Nanobody swaps against a Fis family transcriptional regulator

The target is a Fis family transcriptional regulator from Oceanospirillales.

Target sequence: MNKVTAKFDSRVCKALATATEKANAISGFSHFSHQADWSNFPNSLMVSCHFQDAAQSVDSLLLEEKMAKLLQANLLKQGIKFKDIRKNIKLVTQP

Starting nanobody, numbered sequentially along the chain: EVQLVESGGGLVQAGGSLRLSCAASGRTFGLTIMGWFRQAPGKERTFVARIEWNSGSTYYADSVKGRFTISRDNAKNTVYLQMNSLKPEDTAIYYCAARIFYDSTTWSVYWGQGTQVTVSS

Predicted starting complex, target first:
Amino acid sequence: MNKVTAKFDSRVCKALATATEKANAISGFSHFSHQADWSNFPNSLMVSCHFQDAAQSVDSLLLEEKMAKLLQANLLKQGIKFKDIRKNIKLVTQP
Amino acid sequence: EVQLVESGGGLVQAGGSLRLSCAASGRTFGLTIMGWFRQAPGKERTFVARIEWNSGSTYYADSVKGRFTISRDNAKNTVYLQMNSLKPEDTAIYYCAARIFYDSTTWSVYWGQGTQVTVSS
Repeated sequence: MNKVTAKFDSRVCKALATATEKANAISGFSHFSHQADWSNFPNSLMVSCHFQDAAQSVDSLLLEEKMAKLLQANLLKQGIKFKDIRKNIKLVTQP
Repeated sequence: EVQLVESGGGLVQAGGSLRLSCAASGRTFGLTIMGWFRQAPGKERTFVARIEWNSGSTYYADSVKGRFTISRDNAKNTVYLQMNSLKPEDTAIYYCAARIFYDSTTWSVYWGQGTQVTVSS
């Protein structure tokens, strides 16, 4: 990883660490993970939101919007902006 | 992608009825839940009703139990909300939502653009 891509990765990690502080209040939330093709950053960034249990049906229908808003705010603080952040997130439920 | 299209909203007098429809189209394999939410002016979006797609099990917010009935037509990927005994406090934009799994663990939620329901006193 060269110096430029390490800086991109560091900014994502900082955004996700800050987002985790609020996300920990969400029932079942475990952690964020991310991957990117750094030659196509930020468009290729994918953030996975991991939950330990299946979210309650009501919570799960609202959960993507809640995570999208939280991640959008924290990524923007690090200069990372998306036209539609929902294309850059996944929700993942542990078996 | 998945598109959700709501219909059936309108103006109705208190005590009246409306039937909302929401049709899902596109990549609907993996559909697990459809439901209805509503948003009154100046308020956050709140849960109204949902139906589990495979089992047909239904769930309602306390404020609508006994008055609203959610149902589905699996062949048409369509959910319905029969709203009876309508009250002015039911006035809101009604949104349809669908939860779709792409594999055993990964999922997304899709939303319609909403349909206005106005209940006059």

All structures here were modeled, and every effect on binding is a prediction drawn from them, not a measurement.

The first mutant was Ala97Ser + Thr105Ser, both in the binder's CDR3. Ala97 grazed target Leu61, while Thr105 paired backbones with target Thr93 and rested against Thr93 and Pro95. Owing to these swaps, the predicted complex weakened sharply, and the starting design remained the running best. No reliable pose emerged. Either a hydroxyl beside the leucine or the loss of threonine's methyl could have been responsible.

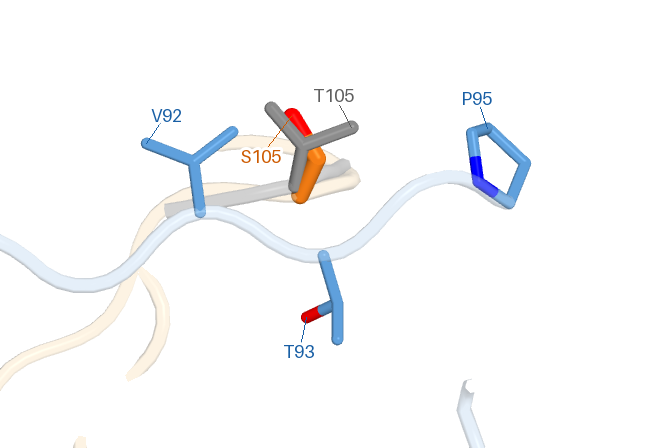
Thr105Ser by target Val92, Thr93 and Pro95, with the old side chain gray, the new one orange and target residues blue. These views use one predicted model apiece and draw its polar contacts as dashes; only those that persist from model to model count as bonds in the text.

Leu31Arg + Ser108Asn changed a CDR1 leucine with no lasting contact and a CDR3 serine that hydrogen-bonded to target Glu64. Its predicted binding was judged better, and it became the running best. Arg31 formed a salt bridge with target Asp53, Asn108 only brushed Glu64, and binder Phe101 settled against target Thr93. The new charge pair may have helped, but neither swap was tested alone.

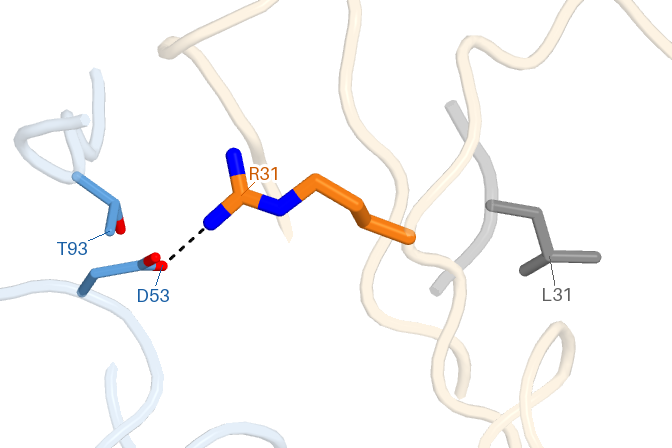
Leu31Arg with target Asp53 and Thr93, the old binder laid onto the new pose.

Ala98Ser + Thr106Ser altered two CDR3 residues, one skimming target Leu61 and the other lying against target Lys90. Scoring placed its predicted binding about level with the running best, which was kept. Ser98 still skimmed Leu61, and Ser106 lightly met the target strand from Lys90 to Val92. The binder's Arg31 salt bridge and Phe101 contact disappeared, while its Arg99 and Asn108 gained hydrogen bonds to target Ser60 and the Ile89 backbone, respectively. These changes may have offset each other.

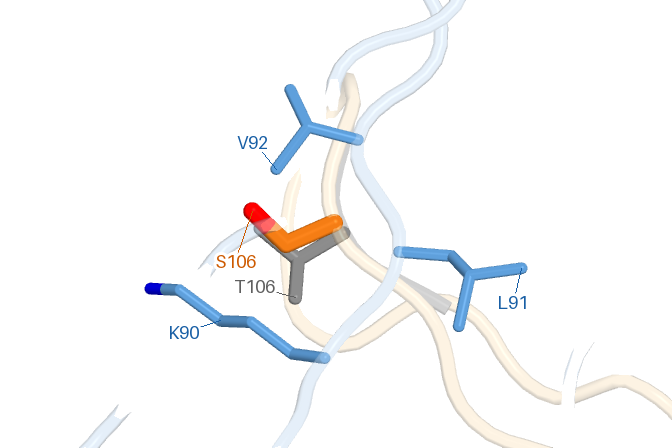
Thr106Ser beside target Lys90, Leu91 and Val92.

Thr105Val + Val109Arg replaced the threonine paired with target Thr93 and a CDR3 valine that leaned on target Leu61 and Glu64, its backbone hydrogen-bonding to the latter. Compared with the running best, it produced far looser predicted binding and was dropped. The model found no dependable pose. Valine preserves threonine's shape, so the likelier trouble was a long, charged arginine against Leu61.

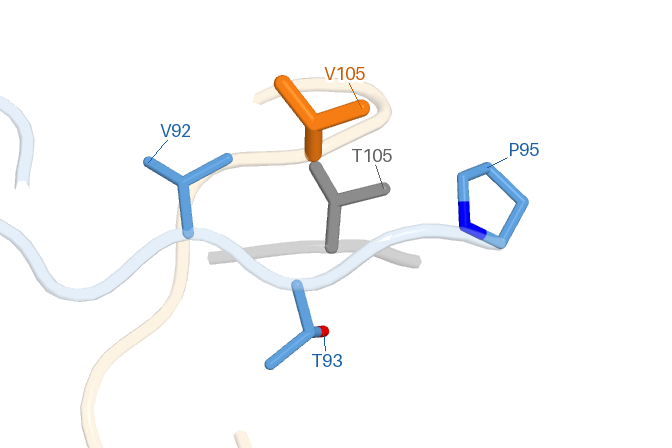
Thr105Val beside target Val92, Thr93 and Pro95.

Arg31Tyr + Thr106Phe put aromatic rings in place of the arginine bridging to target Asp53 and the threonine against target Lys90. If tested, it should come out far behind the running best, so neither swap was kept. No convincing complex was modeled. Since the salt bridge had already vanished once at no net cost, crowding of the target strand by Phe106 was a plausible cause.

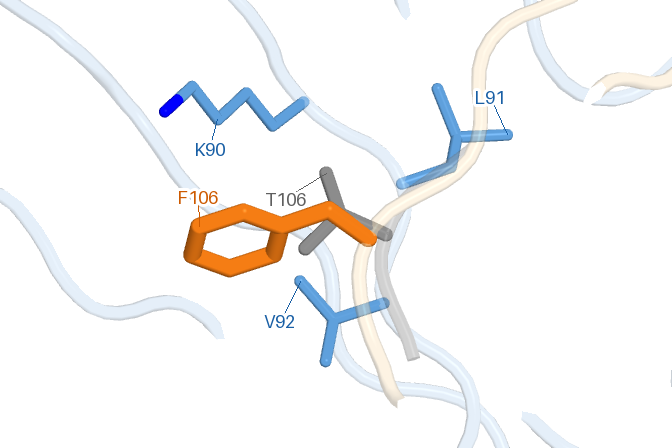
Thr106Phe beside target Lys90, Leu91 and Val92.

Arg50Lys + Phe101Tyr changed a CDR2 arginine resting on target Val58 and the CDR3 phenylalanine on target Thr93. With these swaps the modeled complex weakened, and the running best stood. Lys50 shifted to target Ser57 and hydrogen-bonded to the Gln56 backbone, while Tyr101 only grazed target Ala54 and Thr93. Binder Phe37 and Phe47 picked up Val58, and Arg99 bonded to the target Ala55 backbone, but the Arg31 salt bridge was lost. The mixed contacts offered no clear explanation.

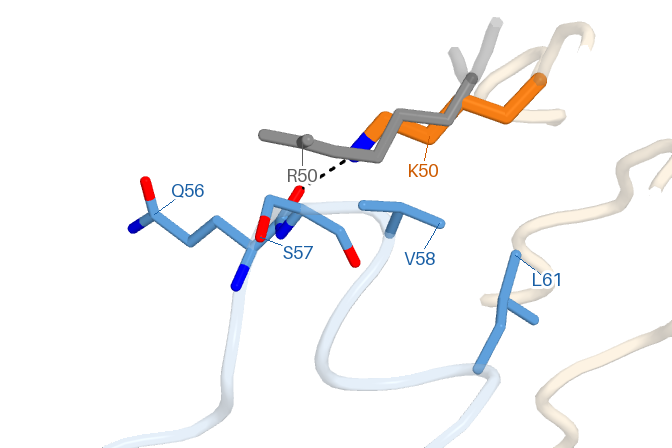
Arg50Lys among target Gln56, Ser57, Val58 and Leu61.

Asn108Ser + Val109Thr restored the original serine where asparagine brushed target Glu64, and replaced the valine on target Leu61 and Glu64. Against the running best, its predicted binding was judged far worse, and it was set aside. It had no trustworthy pose. The starting design had docked with Ser108, so suspicion fell on Thr109, which would bring a hydroxyl into a hydrophobic contact.

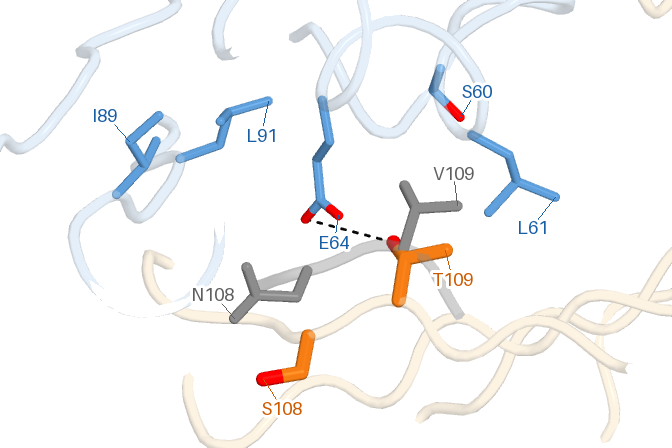
Val109Thr and Asn108Ser near target Ser60, Leu61, Glu64, Ile89 and Leu91.

Ala97Ser + Val109Ile changed two binder residues facing target Leu61, the alanine loosely and the valine closely. Scoring put its predicted binding far below the running best, which stayed. Again no pose was credible. Isoleucine's extra carbon may not have fitted, but Ala97Ser had now appeared in two such mutants and could equally have been the cause.

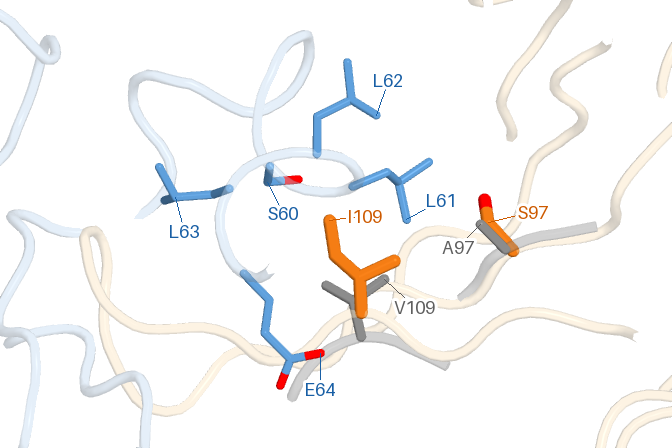
Val109Ile and Ala97Ser, laid onto the earlier pose, by target Ser60 through Glu64.

Ile33Val + Arg99Ala shortened a CDR1 isoleucine lying on target Leu61 and a CDR3 arginine that now only skimmed target Ser60 and Leu61. It gave much looser predicted binding than the running best and was discarded. The binder found no settled position. Trimming both side chains may have left Leu61 poorly covered.

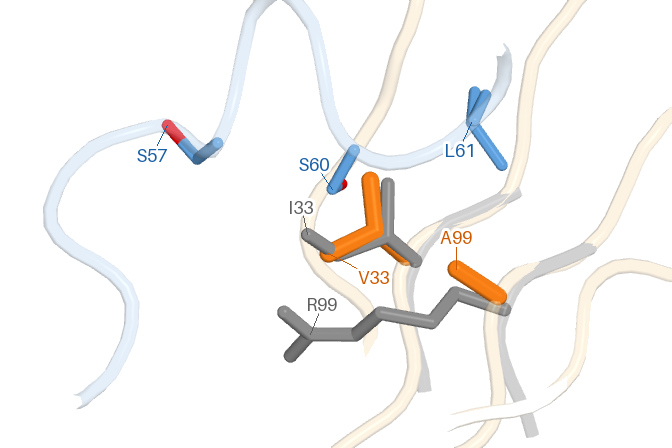
Ile33Val and Arg99Ala, laid onto the earlier pose, near target Ser57, Ser60 and Leu61.

Ser57Asn + Arg99Asn changed a binder CDR2 serine with no regular partner and the same arginine near target Ser60 and Leu61. In a test it would be expected to come out ahead, and it became the running best. Asn57 stayed out of contact, but Asn99 hydrogen-bonded to the backbone of target Ala55, suggesting that a short amide suited this loop. Binder Ile33 gained target Gln56, and Asn108 bonded to the target Ile89 backbone. The Arg31 salt bridge and Phe101 contact were lost, so neither seemed essential.

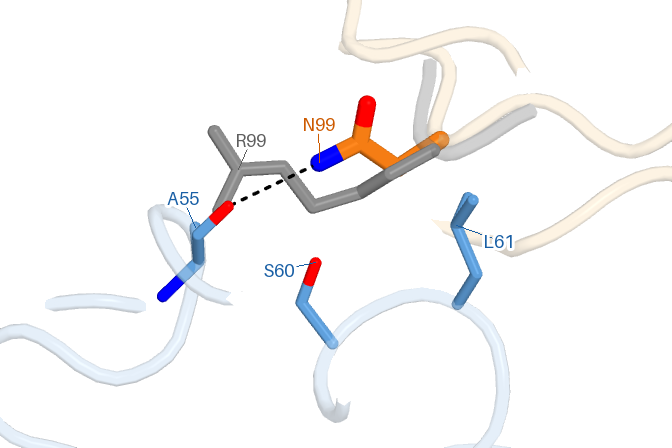
Arg99Asn with target Ala55, Ser60 and Leu61.

Gly35Lys + Ala98Val enlarged two small binder residues, in CDR1 and CDR3, that each lightly touched target Leu61. Owing to the pair, the predicted complex weakened greatly, and neither swap was retained. No reliable pose remained. These positions probably left room for the leucine, which would explain why the small Ser98 had been tolerated.

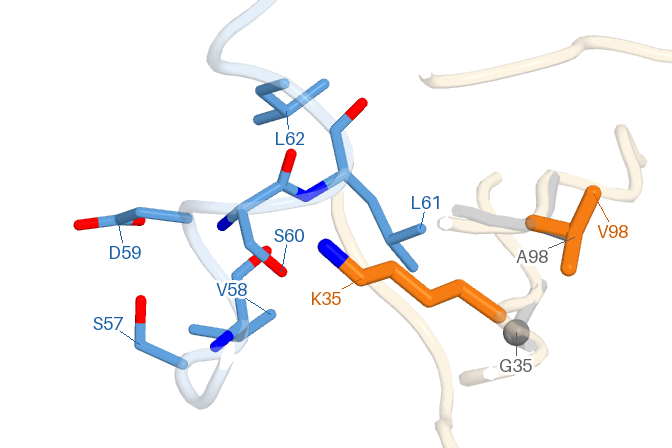
Gly35Lys and Ala98Val, laid onto the earlier pose, by target Ser57 through Leu62.

Ile33Val + Asn108Asp changed the isoleucine on target Gln56 and Leu61 and the asparagine that now hydrogen-bonded to target Glu64 and the Ile89 backbone. Its predicted binding was judged far worse than that of the running best, which held. The model could not place it with confidence. Aspartate would lose the amide's hydrogen-bond donor and set a negative charge beside Glu64, though Val33 was also suspect for a second time.

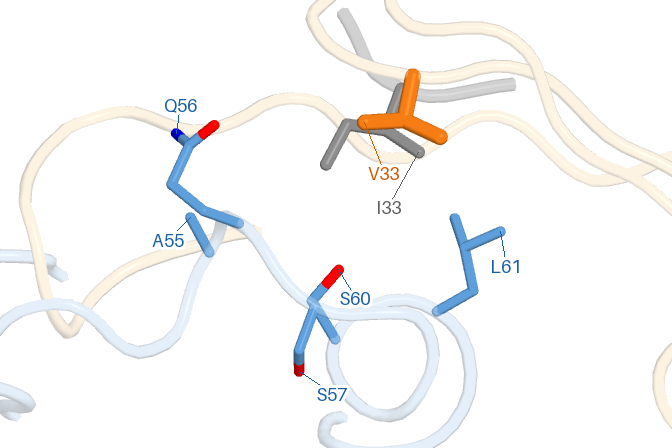
Ile33Val, laid onto the earlier pose, near target Ala55, Gln56, Ser57, Ser60 and Leu61.

Tyr102His + Thr105Val changed a CDR3 tyrosine without a stable contact and the threonine paired with the target Thr93 backbone. Scoring placed its predicted binding higher, making it the running best. His102 likewise had no steady partner, while Val105 kept the backbone pairing and nestled against target Val92, Thr93 and Gln94. Valine favors strands and offers more nonpolar surface, so it was the likelier contributor. This also pointed to Arg109 as the problem in the earlier Val105 mutant.

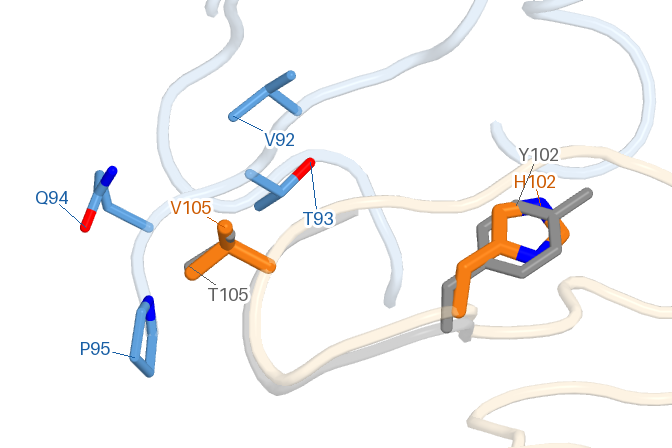
Thr105Val and Tyr102His with target Val92, Thr93, Gln94 and Pro95.

Asn99Arg + Asn108Arg replaced the binder asparagine bonded to target Ala55 and the one bonded to target Glu64 and Ile89, which also lay against Lys90. Compared with the running best, it produced looser predicted binding and was not kept. Arg99 made only glancing contacts. Arg108 gained a salt bridge to Glu64 and a bond to the target Arg86 backbone, but sat near that residue's positive charge. Binder Ile33 lost target Gln56, and Arg50 lost target Val58. Repulsion and the lost asparagine bonds may have outweighed the salt bridge.

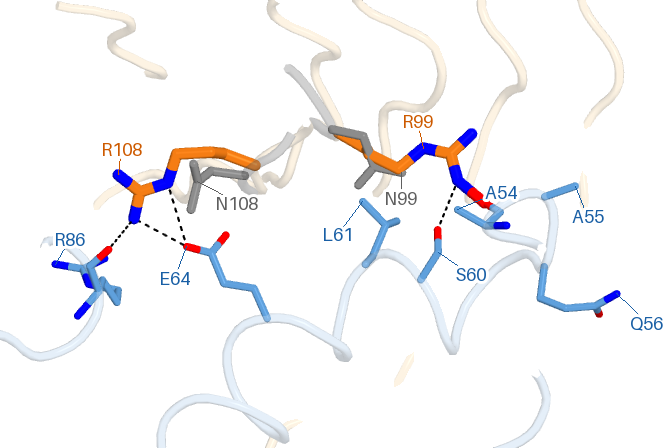
Asn108Arg and Asn99Arg with target residues including Ala55, Glu64 and Arg86.

Val105His + Trp107Phe changed the valine on target Val92 to Gln94 and a CDR3 tryptophan that touched target Ala55, Leu63 and Leu91, paired backbones with Leu91 and hydrogen-bonded to Thr93. If tested, it should fall behind the running best, so it was dropped. Both backbone pairings survived, and binder Phe101 regained Thr93. However, His105 lay only on target Thr93 and Pro95, and Phe107 only on Leu91 and Thr93. The smaller ring's shorter reach and missing NH probably contributed.

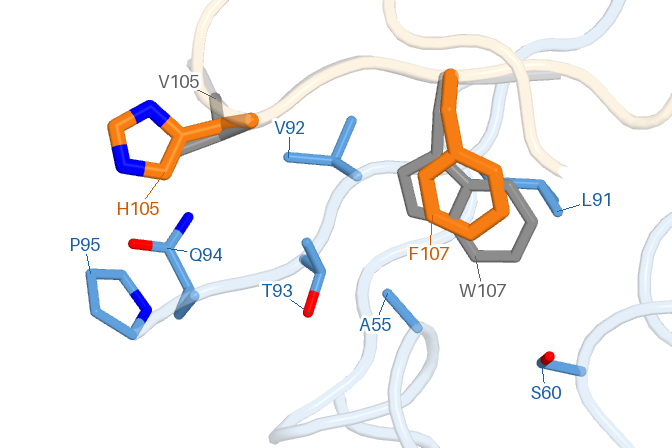
Trp107Phe and Val105His with target Ala55, Ser60 and Leu91 through Pro95.

Glu52Leu + Val109Lys replaced a CDR2 glutamate that brushed target Gln56 and the valine on target Leu61 and Glu64. With these swaps the modeled complex weakened severely, leaving the running best in place. No believable pose was found. Despite the nearby glutamate, position 109 seemed to need a compact hydrophobic group, although Leu52 could not be cleared.

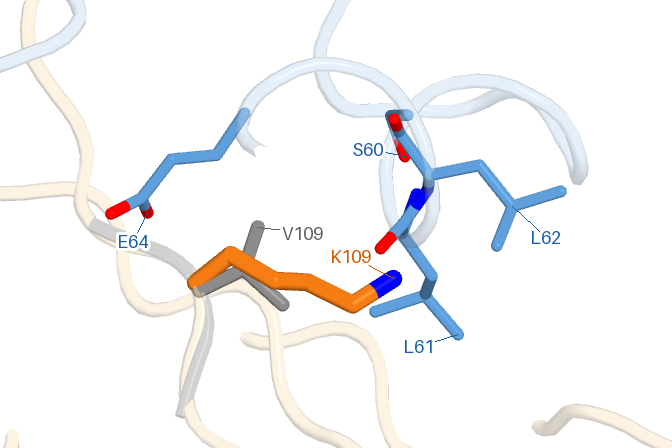
Val109Lys, laid onto the earlier pose, near target Ser60, Leu61, Leu62 and Glu64.

Asn99Arg + His102Arg changed the asparagine bonded to target Ala55 and the histidine that had no regular contact. Its predicted binding was judged worse, and the running best was kept. Arg102 found no partner, and Arg99 only skimmed target Ser60 and Leu61. The binder gained contacts with target Phe51, Ser57 and Thr93, but lost packing against Gln56, Glu64 and Lys90. Both mutants restoring Arg99 had now lost ground, supporting asparagine there.

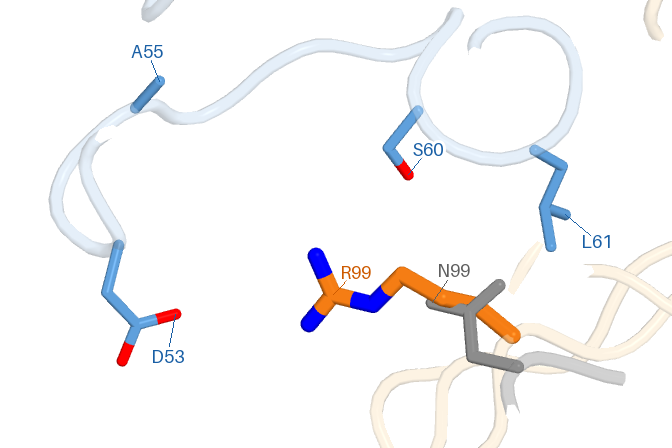
Asn99Arg near target Asp53, Ala55, Ser60 and Leu61.

Ile33Met + Asn108Ser changed the isoleucine on target Gln56 and Leu61 and the asparagine linking target Glu64, Ile89 and Lys90. Scoring placed its predicted binding far below the running best, and it was rejected. Met33 kept only Leu61, and Ser108 hardly reached Glu64. Binder Thr106 also left Lys90, and Val109 lost its backbone bond to Glu64. Serine was probably too short to link the target's helix and strand, though methionine may have shared the blame.

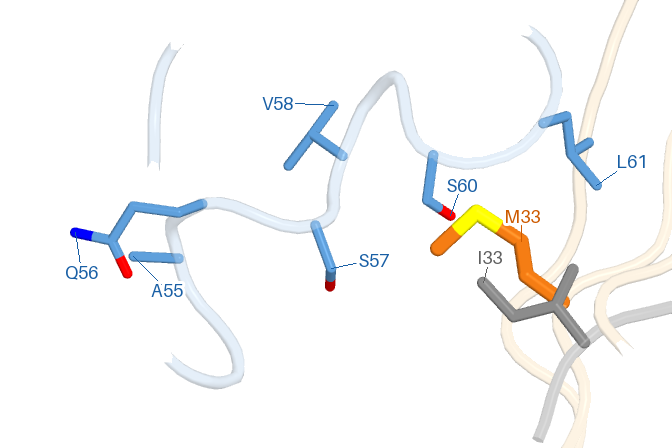
Ile33Met near target Ala55 through Val58, Ser60 and Leu61.

The best design overall carried Leu31Arg + Ser57Asn + Arg99Asn + Tyr102His + Thr105Val + Ser108Asn. It had a confidently modeled interface and was predicted to bind far better than the start.

Final sequence: EVQLVESGGGLVQAGGSLRLSCAASGRTFGRTIMGWFRQAPGKERTFVARIEWNSGNTYYADSVKGRFTISRDNAKNTVYLQMNSLKPEDTAIYYCAANIFHDSVTWNVYWGQGTQVTVSS

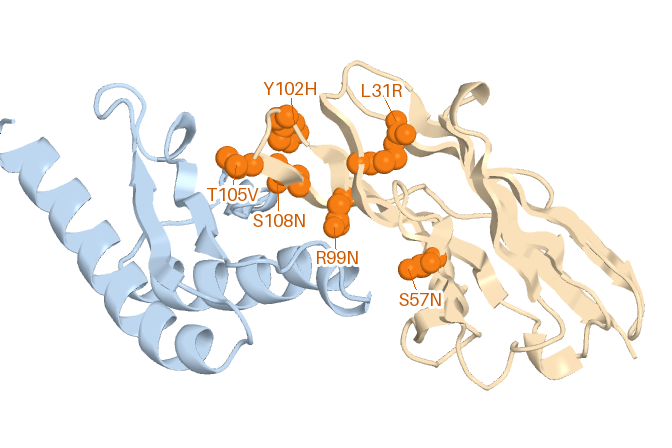
The whole final complex, with the target pale blue, the binder pale orange and side chains that differ from the start as orange spheres.

For this target, the predictions favored a close hydrophobic fit around its helix. Binder Ile33, Phe37 and Val109 covered Leu61, Phe37 and Trp111 covered Leu62, and Phe47 and Arg50 met Val58. Every mutant altering Ile33 or Val109 fared far worse, even with conservative swaps. Binder positions 35, 97 and 98 appeared best kept small, with alanine preferred at 97.

Along the target strand, the models favored backbone pairing from binder Val105 to Thr93 and from Trp107 to Leu91, with the large indole also reaching Leu63 and a small threonine or serine at 106. Neutral amides suited the polar sites: binder Asn99 at the target Ala55 backbone, and Asn108 between target Glu64 and Ile89. Binder positions 31, 57 and 102 held no steady contact in the final complex.

The predictions argued against bulk or charge beside target Leu61, a ring at binder position 106, a smaller ring at 107 and either charge at 108. Because all swaps came in pairs, each of these preferences remained an inference.